Engineer: The target is a DUF2255 family protein from Weeksellaceae.

Target sequence: MTKQEFKESIDSEILTGIKAGTDDHRFLDIWMVIVDDRIFARSWGIAERSWYNTFLNNENGKIKSGDKVFNIKAKIPEDLYELEEPINNAYMKTYDFGTNAFFAKGLAGKKHVEKTMEFILEDEVV

Starting nanobody: QVQLQESGGGLVQAGGSLRLSCAASGSTVSDLTFGWYRQAPGKEREFVAGIAPDGLTGYADSVKGRFTISRDNDTVYLQMNSLKPEDTAVYYCAAVDLSIFDRTPEWAYWGQGTQVTVSS

Analyst: Every structure and outcome here is a prediction, and none rests on a binding measurement.

Engineer: Numbering each chain sequentially, the first step makes Ala52Phe in the nanobody's CDR2 and Leu98Ile in CDR3. What happens?

Analyst: The pair is predicted to strengthen binding and becomes the template, the design that further substitutions build on. Ala52 only grazes the target's Phe102, whereas Phe52 lies against target Phe102, Phe103 and Gly106. Ile98 sits more loosely than leucine against target Trp44 and Phe103. A ring suits this aromatic patch, though this step cannot separate the two substitutions.

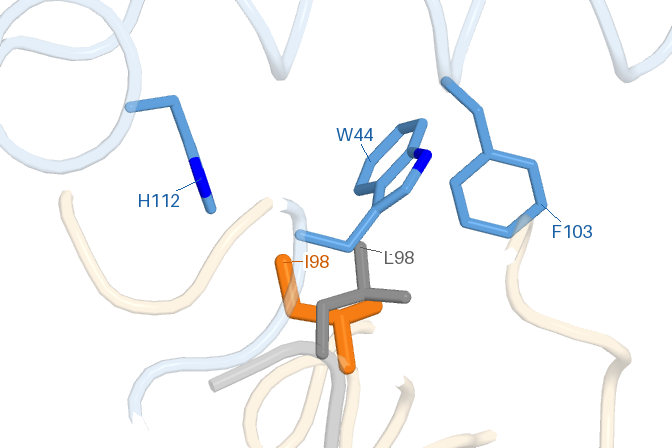
Leu98Ile beside target Trp44, Phe103 and His112, with the old side chain gray, the new one orange and target residues blue. Throughout, dashed lines are the polar contacts of just the one model drawn; only those that persist from model to model count as bonds in the text.

Engineer: What about Thr33Ile in CDR1 with Gly50Lys in CDR2?

Analyst: They are expected to hurt badly, and no reliable binding position emerges. In the template, Thr33 rests on the target's Phe102 and Gly50 just reaches it. A long, charged lysine may not fit beside that ring, but the isoleucine could also be responsible.

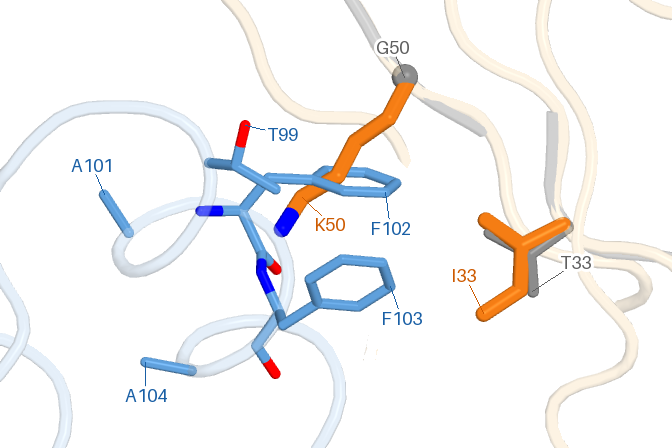
Gly50Lys and Thr33Ile, overlaid on the template's pose, near target Thr99, Phe102 and Phe103.

Engineer: And Asp31Ser alone, in CDR1?

Analyst: It is predicted to be tolerated, with essentially no change, so the template stays. Neither side chain holds a lasting contact with the target, which probably explains why removing the charge matters so little.

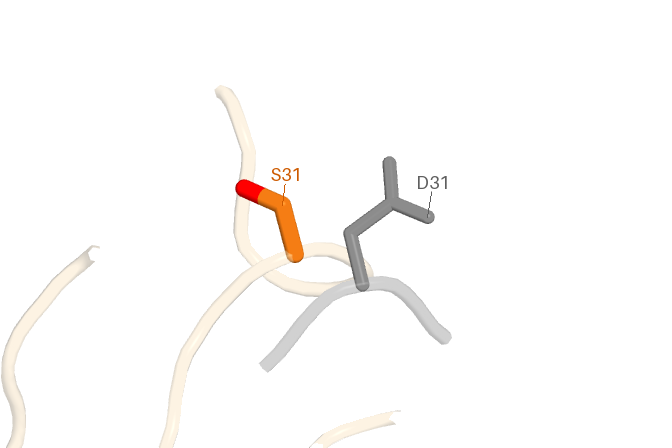
Asp31Ser, with no target residue close enough to draw.

Engineer: The next step combines Phe52Ala with Asp102Gly and Thr104Val in CDR3. How does it fare?

Analyst: This is a poorer predicted binder, and it is dropped. Ala52 gives up most of the aromatic contact. Gly102 keeps a backbone hydrogen bond to target Trp51, but loses the aspartate's side-chain bond there and its contacts with target Leu28 and Ser50. Val104 adds contacts with target Leu15, Asp29 and Ile30, which apparently do not offset the losses.

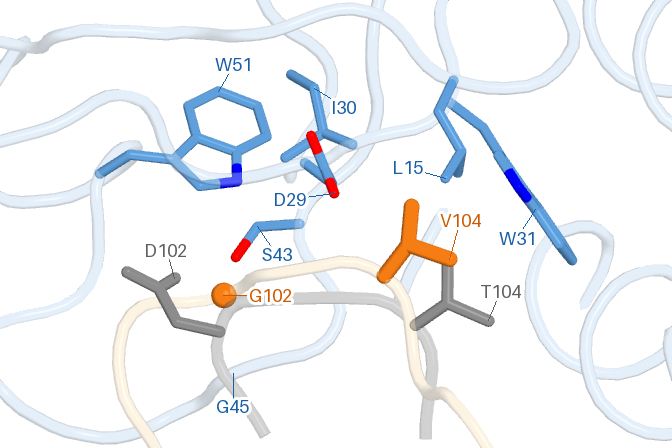
Asp102Gly and Thr104Val near target Leu15, Asp29, Ile30, Trp31 and Trp51.

Engineer: What does Gly58Val do in CDR2?

Analyst: Binding is predicted to weaken, so glycine stays. Valine presses against the target's Phe102 and Lys105, which glycine only skims. However, the binder's Phe52 loses target Phe103, and its Leu56 loses target Lys105. The added bulk seems to shift the binder away from existing contacts.

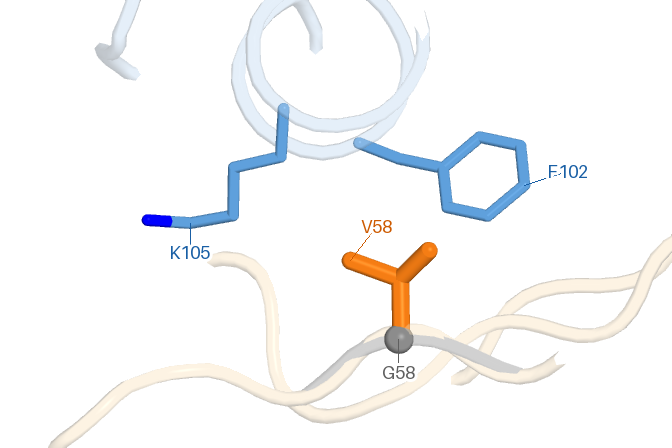
Gly58Val beside target Phe102 and Lys105, with the old binder laid onto the new pose.

Engineer: How about Trp107Gln in CDR3?

Analyst: That is predicted to be severely damaging, leaving no dependable model of the complex. The tryptophan covers the target's Thr99, Phe102 and Phe103. Glutamine is smaller and polar, and presumably cannot replace a broad ring against those phenylalanines. The template keeps Trp107.

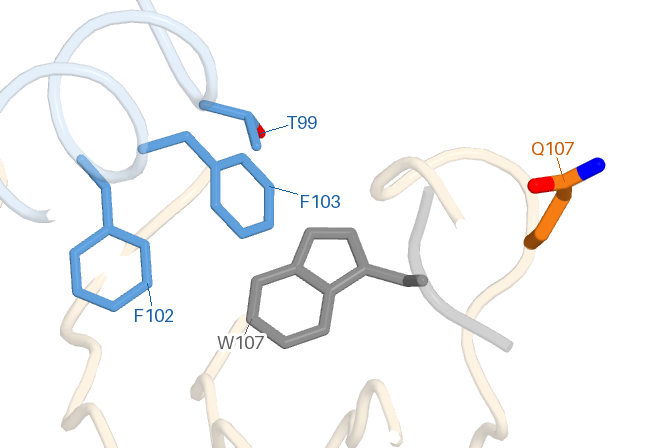
Trp107Gln, overlaid on the template's pose, beside target Thr99, Phe102 and Phe103.

Engineer: Suppose Phe52Ser, Asp102Lys and Pro105Glu come together?

Analyst: They are predicted to destabilize the complex greatly, and the binder finds no convincing placement. Serine removes the ring from the aromatic patch, lysine reverses the charge of a residue bonded to target Trp51, and glutamate puts a charge where proline meets target Trp44 and Phe103. Any of these could contribute.

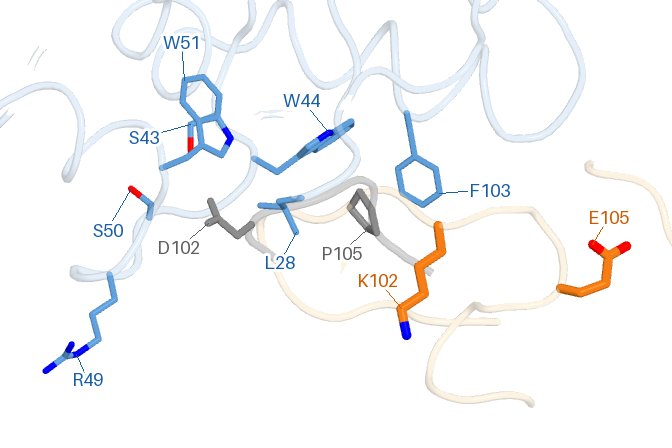
Asp102Lys and Pro105Glu, overlaid on the template's pose, near target Trp44, Ser50, Trp51 and Phe103.

Engineer: What if Asp31Ser is joined by Ser99His and Ala108Asp in CDR3?

Analyst: The combination is expected to help, and all three enter the template. Ser99 has a backbone hydrogen bond with target Ile46, while His99 instead bonds to the backbone of target Trp44 and lies against Trp44 and Gly45. The binder's Phe52 also reaches target Trp44, and its Asp102 gains a bond to target Ser43. Positions 31 and 108 make no steady contact. Histidine is a plausible source of the gain, but it is not isolated from Asp108.

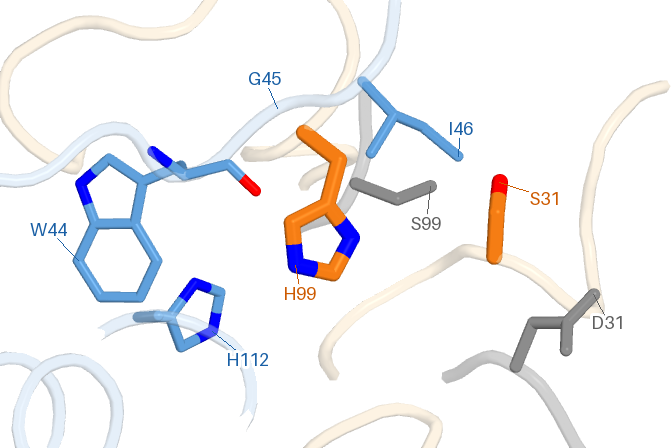
Ser99His and Asp31Ser, with target Trp44, Gly45, Ile46 and His112.

Engineer: What comes of Phe101Arg in CDR3?

Analyst: It is predicted to be advantageous and is carried forward. Phe101 only brushes target Leu28, and arginine has no stable partner. The binder's Ile98 gains contact with target Phe103, but its Asp102 loses a hydrogen bond to target Trp51. The contacts do not explain the gain, though a largely exposed position may suit a charged residue.

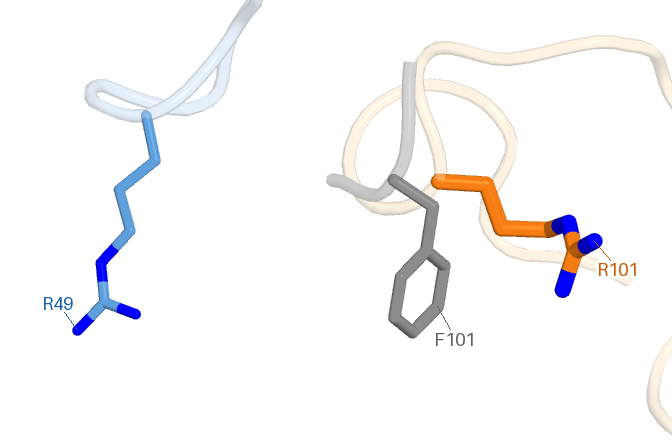
Phe101Arg near target Arg49.

Engineer: And Pro105Leu, further along that loop?

Analyst: This substitution is expected to hurt a great deal, so proline remains. Proline sits against the target's Trp31 and Phe103. Leucine keeps Trp31 and reaches target Leu15 and Asn100, but leaves Phe103, as do the binder's Thr33 and Val96. Proline's compact, rigid ring probably shapes the loop in a way that hydrophobicity alone cannot.

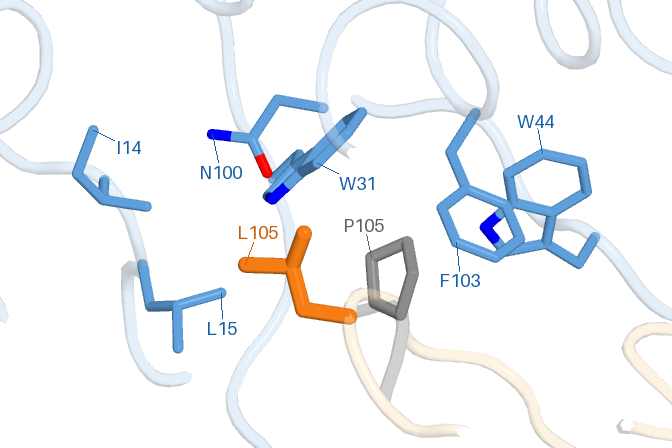
Pro105Leu among target Leu15, Trp31, Asn100 and Phe103.

Engineer: Another step has Thr28Phe and Phe34Ile in CDR1, plus Glu106Lys in CDR3. What is the result?

Analyst: It is a much poorer predicted binder and is set aside. Position 28 stays clear of the target, position 34 still grazes target Phe102, and Lys106 comes lightly against target Asn100 and Phe103. Elsewhere, the binder's Thr33 loses target Phe103, and its Tyr37 switches its hydrogen bond from the side chain of target Thr99 to the backbone. The direct contacts explain little, so the effect may be indirect.

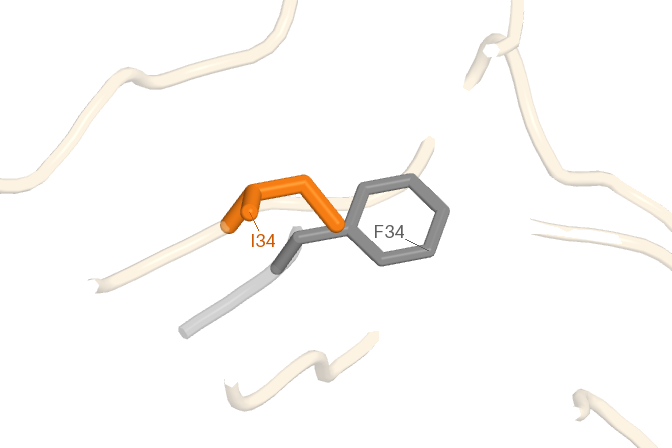
Phe34Ile, with no target residue near enough to show.

Engineer: What does Phe52Leu do by itself?

Analyst: It is predicted to weaken binding, and the template is unchanged. Phenylalanine spans the target's Trp44, Phe102, Phe103 and Gly106, while leucine reaches only Phe102. Since this substitution comes alone, it suggests that the ring's size and flat shape matter, consistent with the earlier variants carrying alanine or serine.

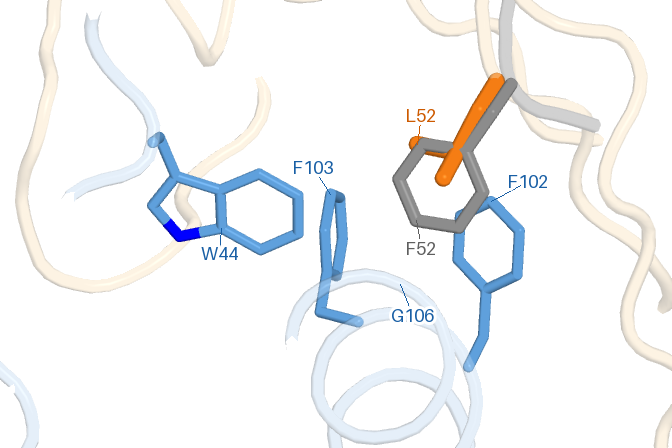
Phe52Leu beside target Trp44, Phe102, Phe103 and Gly106.

Engineer: How does Gly58Arg with Asp102Leu turn out?

Analyst: The pair is predicted to be highly damaging, with no trustworthy pose. The template's Asp102 hydrogen-bonds to target Ser43 and the backbone of target Trp44 and Gly45, which leucine's side chain cannot do. Arginine also adds bulk where even valine is unfavorable, so the cause could lie at either position.

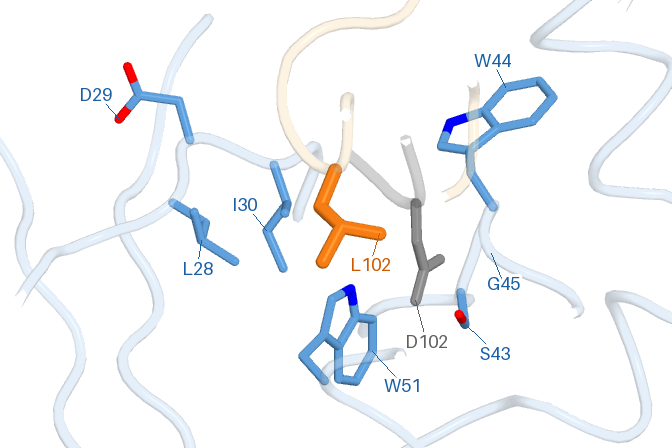
Asp102Leu near target Ser43, Trp44, Gly45 and Trp51.

Engineer: What about Phe34Trp, Gly58Phe and Ile98Arg?

Analyst: Together they are predicted to weaken binding sharply and are not kept. Trp34 loses the phenylalanine's light touch on target Phe102, while Phe58 now leans on that residue. Arg98 keeps target Trp44 and gains a backbone bond with target Ile46, but gives up target Phe103, as does the binder's Thr33. Poorer coverage of that ring may be part of the cost.

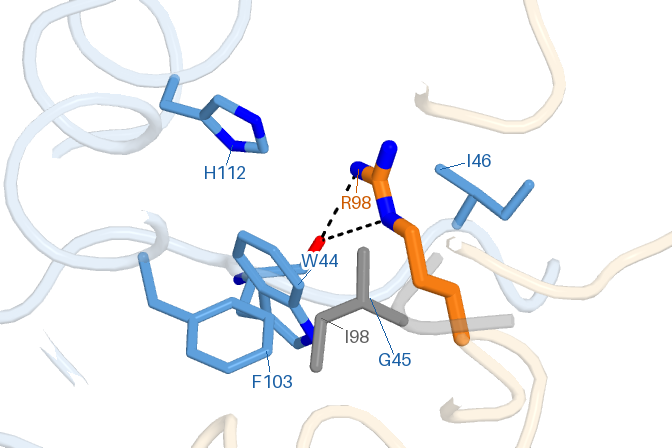
Ile98Arg beside target Trp44, Ile46 and Phe103.

Engineer: And Gly50Asn with Asp102Trp and Arg103Lys?

Analyst: These are expected to hurt severely, and no credible docked arrangement appears. Tryptophan removes the aspartate's hydrogen-bonding carboxylate, asparagine may crowd target Phe102, and lysine replaces an arginine resting on target Leu28. Their separate effects are unknown.

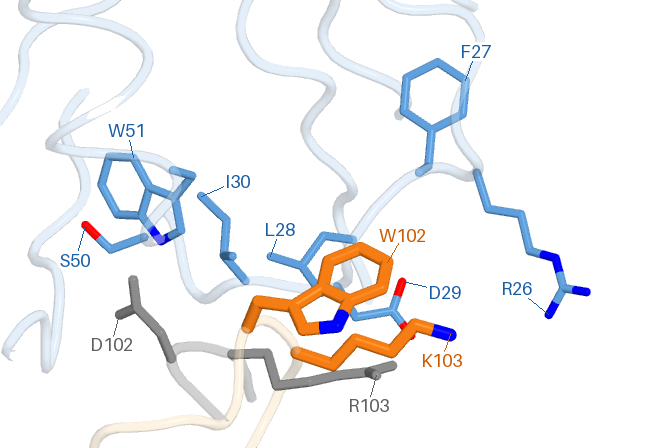
Asp102Trp and Arg103Lys, overlaid on the template's pose, near target Leu28, Asp29, Ser50 and Trp51.

Engineer: What happens with Gly58Asp, Val96His in CDR3 and Arg103Lys?

Analyst: The complex is predicted to be strongly destabilized, so the template stands. Asp58 forms a salt bridge with target Lys105, and His96 keeps valine's contact with target Phe103 while hydrogen-bonding to target Trp44. But Lys103 leaves target Leu28, the binder's Thr33 loses target Phe103, and its Tyr37 loses its bond to target Thr99. The new polar contacts apparently cannot compensate for the disturbed fit.

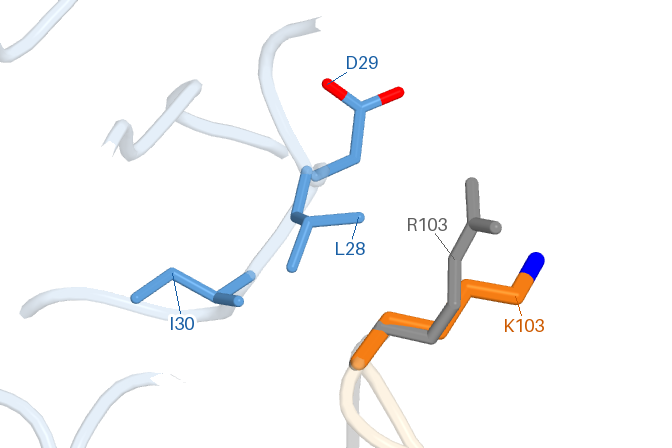
Arg103Lys beside target Leu28, Asp29 and Ile30.

Engineer: Which design is best overall?

Analyst: The template carrying Asp31Ser, Ala52Phe, Leu98Ile, Ser99His, Phe101Arg and Ala108Asp. It is a far better predicted binder than the start, although its modelled interface is only moderately confident.

Final nanobody: QVQLQESGGGLVQAGGSLRLSCAASGSTVSSLTFGWYRQAPGKEREFVAGIFPDGLTGYADSVKGRFTISRDNDTVYLQMNSLKPEDTAVYYCAAVDIHIRDRTPEWDYWGQGTQVTVSS

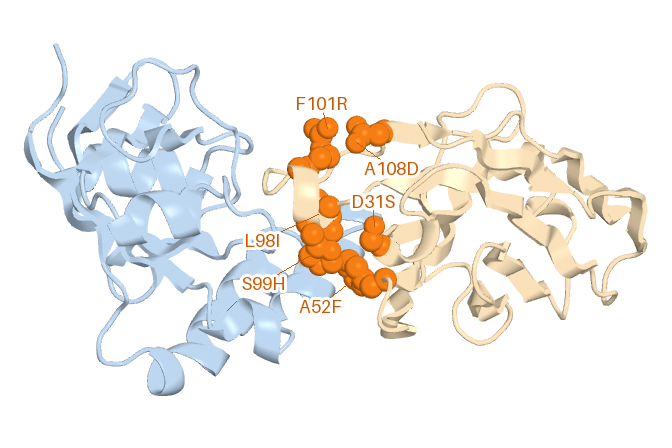
The whole final complex, with the target pale blue, the binder pale orange and side chains that differ from the start as orange spheres.

Engineer: What does this target want from a binder?

Analyst: The predictions favor covering the target's aromatic patch of Trp44, Phe102 and Phe103. On the binder, single substitutions support large rings at Phe52 and Trp107, proline at 105 and glycine at 58. The binder's Thr33, Phe47, Val96 and Ile98 complete that cover, and arginine is favored over phenylalanine at the peripheral position 101.

Around the patch, the modelled binder uses polar contacts: Asp102 with the target's Ser43 to Gly45, Tyr37 and Trp107 with target Thr99, Asp54 with target Lys111, and the Thr104 backbone with target Asp29. Keeping Asp102 and Gly50 looks prudent, although they are only ever replaced alongside other residues.

The predictions disfavor shrinking the binder's key rings, replacing Pro105, adding a side chain at 58, and gaining new contacts at the expense of those with the target's Phe103.